A surface that mixes positive charge with exposed nonpolar side chains asks a binder to do two things in a small space: cover the nonpolar groups and leave the charges beside them paired or in water. The target here, a DUF4942 domain-containing protein from Pantoea, presented such a site, with lysines and an arginine lying among aromatic and aliphatic residues on strands and their adjoining loops.

Target sequence: MFNIVTSNTLLCFLYLNQRKAEVFERGIINVFKGLSWNYKSNSPCKFGEKVIVDGLVQYDRWGFHFRHGRRREQLSDLDRMLNLLDGKPVPENRNDLAVRLDAHISRQHASVFEDTYVEIRYFQKGTGHIIFKRPDLVEEMNDIIARHYPGALPTKQ

Starting minibinder, 70 residues: SNYSYEELIEDLMIEGDLAQEKLGTSDPEAVAEYLLPDFRDLGVEITLEEFIEAVKVALKRLEEKKKANQ

The two are predicted to dock like this:
Amino acid sequence: MFNIVTSNTLLCFLYLNQRKAEVFERGIINVFKGLSWNYKSNSPCKFGEKVIVDGLVQYDRWGFHFRHGRRREQLSDLDRMLNLLDGKPVPENRNDLAVRLDAHISRQHASVFEDTYVEIRYFQKGTGHIIFKRPDLVEEMNDIIARHYPGALPTKQ
Amino acid sequence: SNYSYEELIEDLMIEGDLAQEKLGTSDPEAVAEYLLPDFRDLGVEITLEEFIEAVKVALKRLEEKKKANQ
């Protein structure tokens, strides 16, 4: 007969590992919904090689500005997910993608930003193009999305 | 510039579609005038005349892509 302490310890370990996987996968789904799902130019069921977002930047007589709001959190979450998929440490908040993009925009460089995982181009009307540089990581994200939405695979409408 | 011609056309297909909706017109010259400052900010060295021609190519490809998806 199993010792109740031993059985509870094993079940707790298995539960915590399952919860970590569920939290990670929910993170991928939330990033997908925030960045890709609700924009007509993007696929409704997966990340493409390029993701189009609105409301990324503002443009005025002083140049481009990174908009405050949900796009900053979405990019921070994307950066965290890409690093974890690549077997890398989670970026510190003060040095994540959103902070690095903000620094680039604030310096009024050319309206293209590039790092290890993405290239981001931004336009005066507020649009951003997020271009993934690692198709293997995009495939991993899309595998997670497909498991969450098995009936949402591409169909003609 | 870091833009290849094909990359420019692909981005013009995306931004041209959005520009047509915002402007309420399919006129390539109007779309080109609207978008040219953005592409110059991206580092594309191009005249307005050259840019209008690129926009025409992109909008034609966009229309063909939409027909293929019907």
């Amino acid at each position: 007969m199993f010792n109740i302490v031993t059985s509870n310890t094993l079940l707790c370990f298995l539960y915590l590992n399952q919860r970590k996987a569920e939290v990670f996968e929910r993170g991928i789904i939330n990033v997908f919904k925030g960045l890709s799902w609700n924009y007509k130019s993007n696929s409704p069921c997966k990340f493409g090689e390029k993701v189009i977002v609105d409301g990324l930047v503002q443009y005025d007589r002083w140049g481009f500005h990174f908009r405050h709001g949900r796009r900053r959190e979405q990019l921070s979450d994307l950066d965290r997910m890409l690093n974890l998929l690549d077997g890398k440490p989670v970026p510190e908040n003060r040095n994540d993608l959103a902070v690095r993009l903000d620094a680039h925009i604030s310096r009024q460089h050319a309206s293209v930003f590039e790092d290890t995982y993405v290239e981001i181009r931004y336009f005066q009307k507020g649009t951003g193009h997020i271009i993934f540089k690692r198709p293997d990581l995009v495939e991993e994200m899309n595998d997670i999305i497909a498991r969450h939405y098995p009936g949402a695979l591409p169909t003609k409408q | 510039s870091n833009y290849s011609y094909e990359e420019l056309i692909e981005d013009l297909m995306i931004e041209g579609d959005l520009a047509q909706e915002k402007l309420g017109t399919s006129d390539p010259e109007a779309v080109a005038e609207y978008l040219l400052p953005d592409f110059r900010d991206l580092g594309v060295e191009i005249t307005l005349e050259e840019f209008i021609e690129a926009v025409k190519v992109a909008l034609k490809r966009l229309e063909e892509k939409k027909k293929a998806n019907q």

All structures and changes in binding described here were predicted, not measured.

In the starting model, helix 1 of the binder lay against target K40, K50, I52, R121, F123, K125 and H129, while helix 2 met target S111, V112, R121, F123 and Q124. Each trial was made on the parent sequence, meaning the best design up to that point, and was compared with it.

Trial 1 combined D38L in helix 2 with N69Q in helix 3, and scored far below the parent sequence. Binder D38 had rested against target F123 and Q124 and hydrogen-bonded to the Q124 backbone, whereas N69 had no stable contact. The variant could not be placed reliably on the target. Leucine has no side-chain group to make that hydrogen bond, so D38L was the likelier cause, although the mutations were not separated.

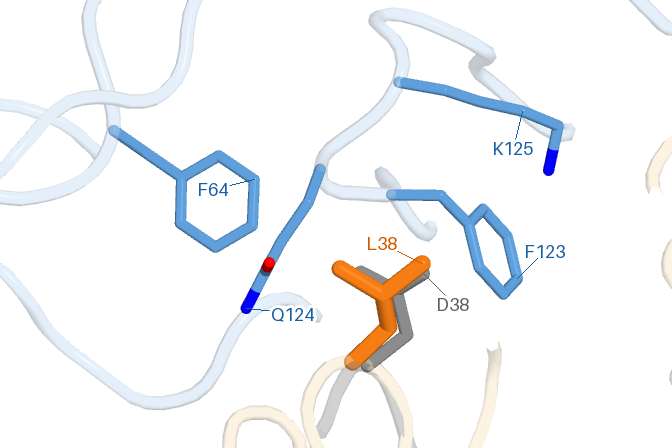
D38L overlaid on the parent pose, with the old side chain gray, the new one orange, and target F64, F123, Q124 and K125 blue. The close-ups each come from a single predicted structure, whose polar contacts are dashed; the description keeps to bonds found in a majority of the models.

Trial 2 paired D38V with Q70N at the binder's C-terminus, and predicted affinity was much lower. Q70 had made no lasting contact, and no dependable binding mode emerged for the variant. Valine, like leucine, removes the carboxylate that faced the target Q124 backbone, and its branched side chain also suits helices poorly. The shared loss suggested that the aspartate mattered, without isolating it.

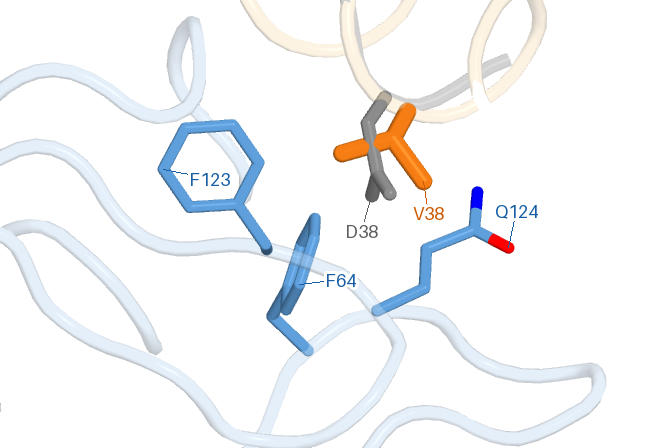
D38V superimposed on the parent pose, beside target F64, F123 and Q124.

In trial 3, Y3E in the N-terminal loop and L42A in helix 2 were together predicted to be very harmful. Binder Y3 had packed against target R121 and hydrogen-bonded to it, while L42 had nestled among target S111, V112, R121 and F123. The variant's position on the target was uncertain. Both mutations stripped nonpolar surface from around R121, and either could have been responsible.

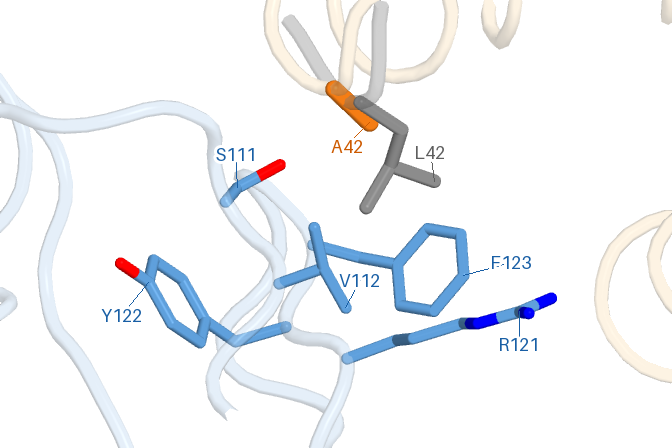
L42A overlaid on the parent pose, with target S111, V112, R121, Y122 and F123.

Trial 4 introduced E15R in helix 1 and D38R in helix 2, and scored far below the parent sequence. Binder E15 had lain against target F123 and H129, with a hydrogen bond to H129 and a salt bridge to K125. The variant gave no trustworthy pose. Turning two acids into long cations beside a lysine-rich surface plausibly caused repulsion and crowding, though the share of each was unknown.

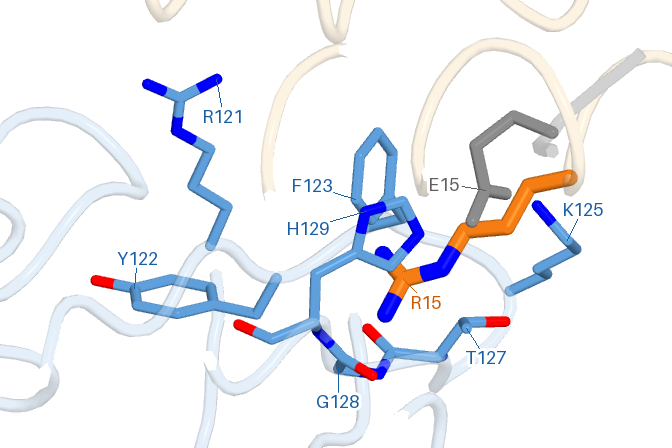
E15R on the parent pose, among target R121, Y122, F123, K125, T127, G128 and H129.

Trial 5 made the single mutation L18E in helix 1, and predicted affinity was lower. The leucine had leaned on target K125. A glutamate might have been expected to pair with that lysine, but the model did not settle on a pose, so no new contacts were available to explain the loss. A nearby positive charge was evidently not enough to make an acid useful.

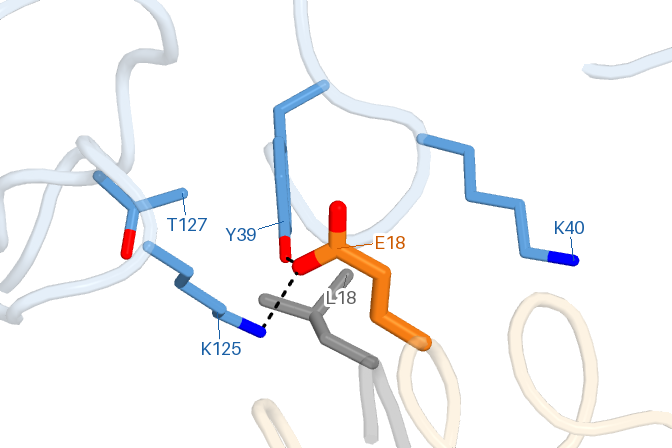
L18E near target Y39, K40, K125 and T127.

With Y3F and E15D in trial 6, the modelled interface deteriorated sharply. No reliable pose remained, conservative as both mutations look. Phenylalanine lacks the hydroxyl that tyrosine could offer target R121, and aspartate holds its charge one methylene closer to the backbone, perhaps too short a reach for target H129 and K125. The trial could not distinguish these effects.

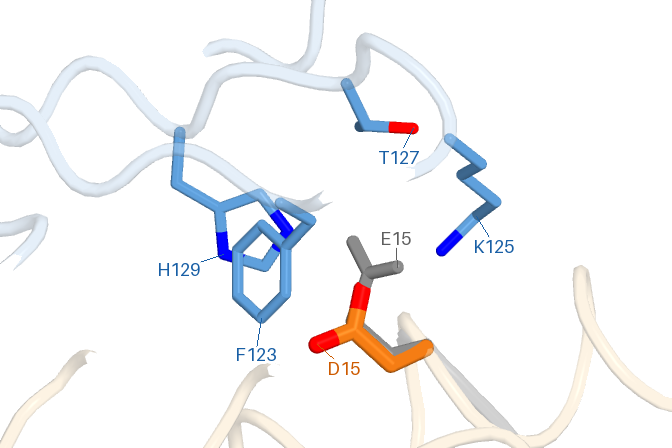
E15D superimposed on the parent pose, with target F123, K125, T127 and H129.

Trial 7, L42M, was predicted to be harmless, scoring about level with the parent sequence. Methionine kept the packing against target S111, R121 and F123, gave up V112, and made a backbone hydrogen bond to S111. Elsewhere, binder D11 gained a hydrogen bond to target H129, and binder Y3 lost its bond to R121. Another sizeable nonpolar side chain apparently served as well, but with no clear gain, leucine stayed.

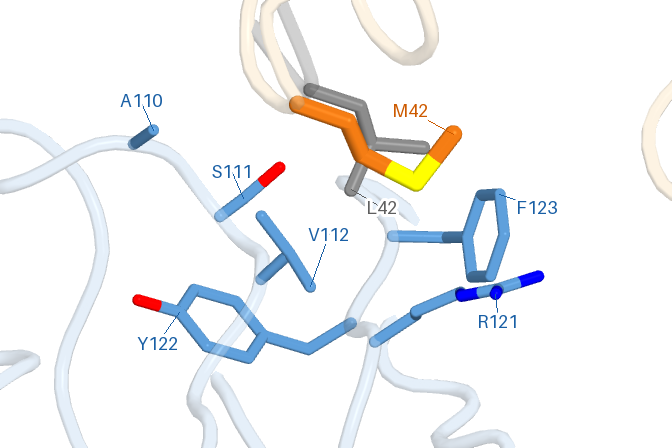
L42M among target A110, S111, V112, R121, Y122 and F123.

Trial 8 made D41N in helix 2 and scored above the parent sequence. The aspartate had been joined to target S111 by a hydrogen bond between their backbones. Asparagine kept this and added further hydrogen bonding to S111, also involving backbone. Since the two side chains are nearly the same size, a neutral amide may have suited this edge of the site better than a carboxylate, which is costlier to shield from water. D41N was carried forward.

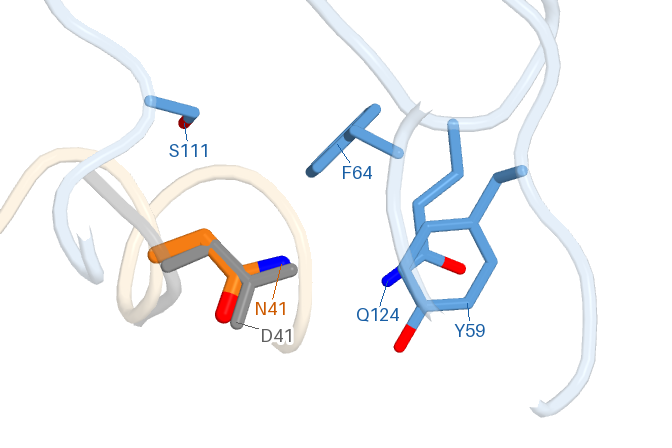
D41N with target Y59, F64, S111 and Q124.

In trial 9, L35H in helix 2 was predicted to be harmful. Leucine had made no persistent contact with the target, and histidine only grazed target K125, while binder E15 gained a hydrogen bond to target T127. These contacts did not account for the decline. One possibility is that leucine supported the binder's own helix or packing better than histidine did.

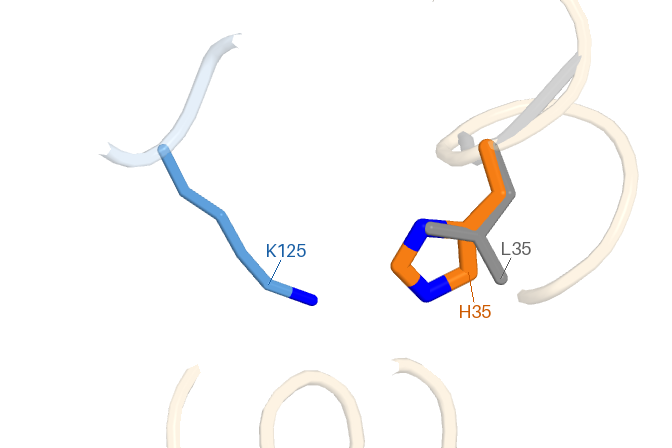
L35H beside target K125.

Trial 10 reversed a charge in helix 1 with K22E, and the modelled interface improved. The lysine had had no steady partner, but the glutamate lay against target K125 and formed a salt bridge with it. Binder E15 also gained a hydrogen bond to target T127. That bond had accompanied a decline in trial 9, so replacing a like charge with an opposite one near K125 seemed the better explanation. K22E joined D41N in the parent sequence.

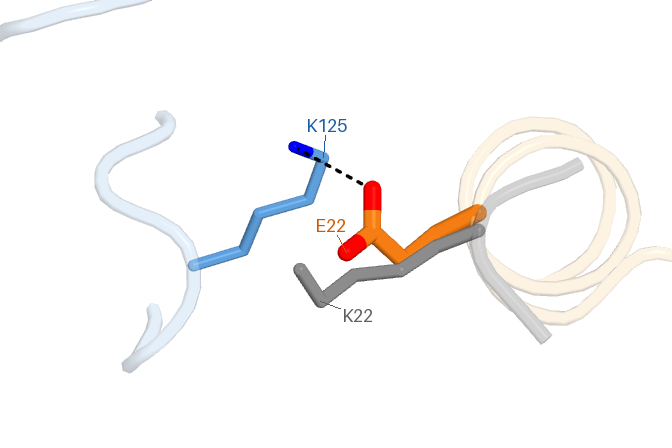
K22E beside target K125.

Trial 11 combined D38V and L42N in helix 2, and predicted affinity was far lower. In the parent, binder D38 bonded to the target Q124 backbone, and L42 covered target S111, V112, R121 and F123. The variant had no well-defined placement. It put a nonpolar group at a hydrogen-bonding position and a polar amide at a packing position, and either mismatch could have been costly.

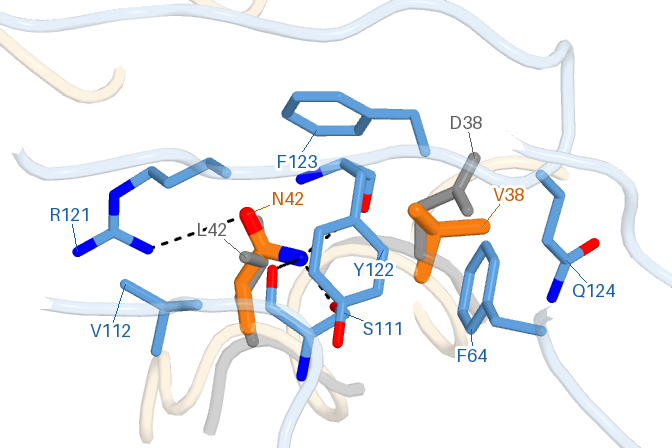
L42N and D38V with target F64, S111, V112, R121, Y122, F123 and Q124.

Trial 12, E15Q, left predicted affinity essentially unchanged. Glutamine preserved the hydrogen bonds to target T127 and H129 and the packing against F123, though not against H129, and binder D11 picked up a hydrogen bond to H129. In this parent, length and hydrogen bonding at position 15 therefore appeared to matter more than negative charge. The parent sequence kept its glutamate.

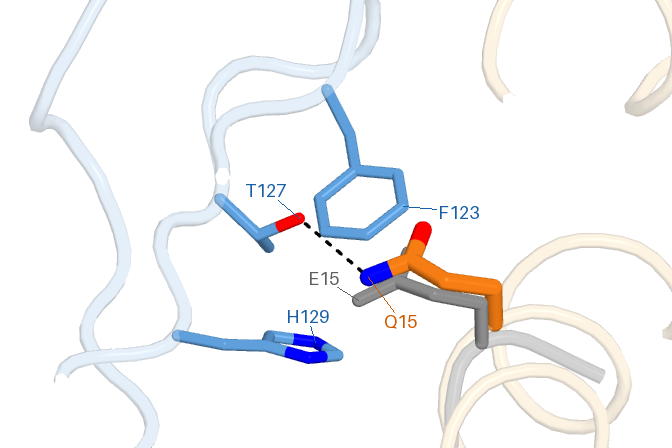
E15Q facing target F123, T127 and H129.

Trial 13 changed the same position with E15K and scored far below the parent sequence. Where glutamate had bonded to target T127 and H129, lysine yielded no credible pose. Glutamate and glutamine can both accept hydrogen bonds, whereas the lysine ammonium group can only donate them and brings positive charge to an already basic site. That difference would explain why neutralizing the charge was tolerated and reversing it was not.

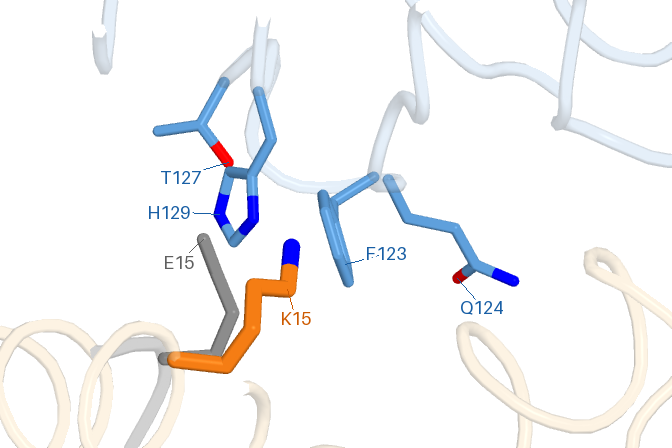
E15K overlaid on the parent pose, with target F123, Q124, T127 and H129.

Trial 14 paired L18G in helix 1 with F39M in helix 2, and predicted affinity was much higher. In this parent, L18 only brushed target Y39, K40 and T127, and the glycine only brushed K125. Binder F39 had packed against target F123, which methionine scarcely reached. Binder D11 gained a hydrogen bond to target H129, but E22 lost its salt bridge to target K125 and L42 its contact with target V112.

These mostly lighter contacts did not explain so large a gain. Less bulk may have let the helices seat more comfortably, but neither mutation could be credited alone. Both were carried forward alongside K22E and D41N.

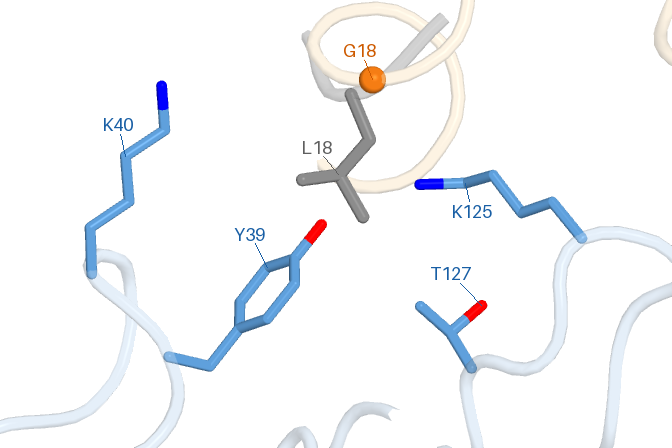
L18G near target Y39, K40, K125 and T127.

In trial 15, E15Q together with N41K was predicted to be strongly harmful. Binder N41 had rested on target F64 and hydrogen-bonded to S111, and E15 had bonded to target T127 and H129. The variant could not be positioned with confidence. Because E15Q alone had been harmless, suspicion fell on the long, charged lysine, although the parent sequence had changed since that test.

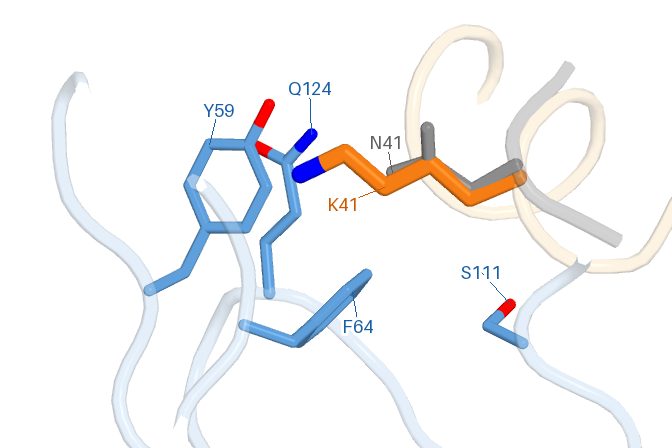
N41K on the parent pose, with target Y59, F64, S111 and Q124.

Trial 16 made D11E in helix 1 and D38F in helix 2, and the modelled interface deteriorated greatly. Binder D11 had formed salt bridges with target K50 and R121, and had both packed against and bonded to H129. The variant adopted a different pose, in which E11 hydrogen-bonded to target Q124 and F38 lay against Q124 and K125, without the former bond to the Q124 backbone. The original arrangement apparently depended on one or both of the short aspartates.

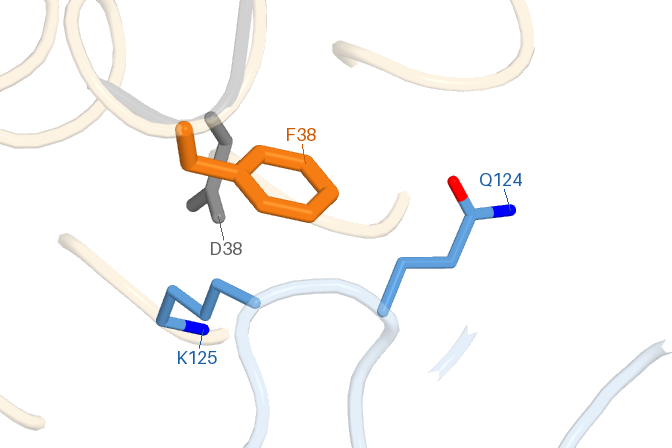
D38F with target Q124 and K125, the parent binder overlaid on the variant's pose.

Trial 17 combined the reversion M39F with N41H, and scored far below the parent sequence. Phenylalanine again packed against target F123. Histidine retained the contacts with target F64 and S111 and added a hydrogen bond to Y59, and binder L42 regained target V112. The richer contacts offered no explanation for the loss. The result was consistent with a preference for methionine at position 39, but the larger ring at 41 could equally have been at fault.

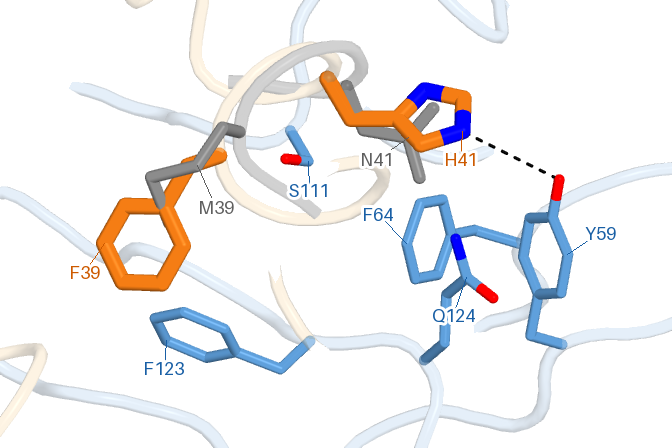
N41H and M39F with target Y59, F64, S111, F123 and Q124.

With E15Y in trial 18, predicted affinity was much lower. Glutamate had fitted against target F123 and H129 while bonding to T127 and H129, and the tyrosine variant found no convincing pose. An aromatic ring might seem a match for those neighbours, but it was probably too bulky and rigid to put a polar group where glutamate and glutamine had put theirs.

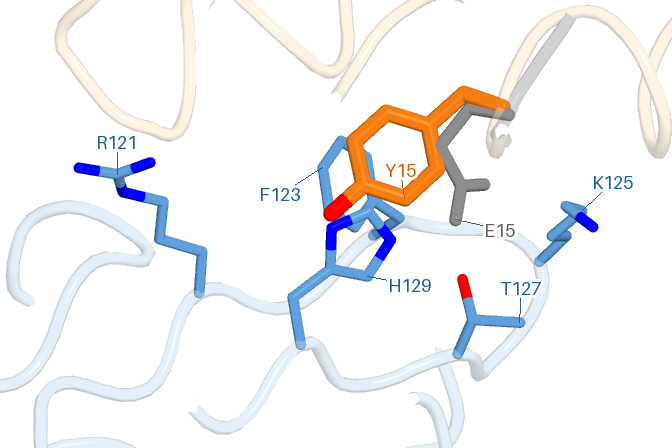
E15Y superimposed on the parent pose, among target R121, F123, K125, T127 and H129.

Trial 19, Y3K in the N-terminal loop, was predicted to be very harmful. Tyrosine had lain against target R121, whereas lysine kept no consistent contact with the target. An aromatic ring can pack favorably against arginine, while another cation tends to be repelled. This single mutation suggested that Y3 mattered in its own right, which the paired mutations of trials 3 and 6 had left open.

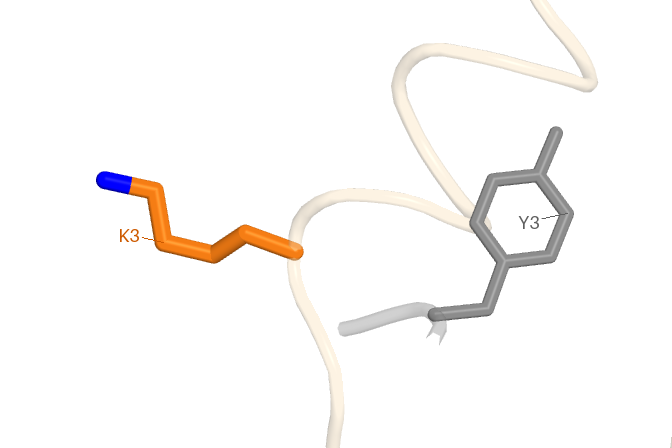
Y3K with the parent binder overlaid on the variant's pose, and no target residue near enough to draw.

The best design was the one from trial 14, carrying L18G, K22E, F39M and D41N. It scored far above the starting design, and its interface was predicted with confidence.

Final sequence: SNYSYEELIEDLMIEGDGAQEELGTSDPEAVAEYLLPDMRNLGVEITLEEFIEAVKVALKRLEEKKKANQ

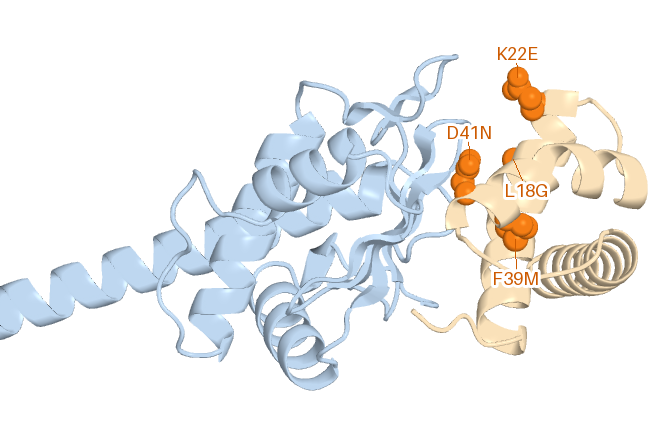
The whole final complex, with the target pale blue, the binder pale orange, and side chains that differ from the start as orange spheres.

Overall, the predictions favored a binder that set acids at particular places along this basic surface. In the final model, binder D11 bridged target K50 and R121 and bonded to H129. Binder E7 paired with target R121, D17 with target K40, and S1 bonded to target E119, while I14 covered target I52 and H129, although these four binder positions were never varied. Position 15 called for glutamate or glutamine, long enough to lie against target F123 and bond to T127 and H129. Tyrosine was favored at position 3, against target R121. Glutamate was preferred to lysine at 22, though its salt bridge did not persist in the final model.

On helix 2, the predictions favored aspartate at 38 for the target Q124 backbone, asparagine at 41 beside target F64 and S111, and leucine or methionine at 42 against target S111, R121 and F123. Glycine at 18 and methionine at 39 were supported only as a pair. The mutations to avoid on their own were lysine at 3 or 15, tyrosine at 15, glutamate at 18 and histidine at 35. Replacing D11 or D38, shortening E15, enlarging N41, or making L42 small or polar was also disfavored, though only tested alongside other mutations.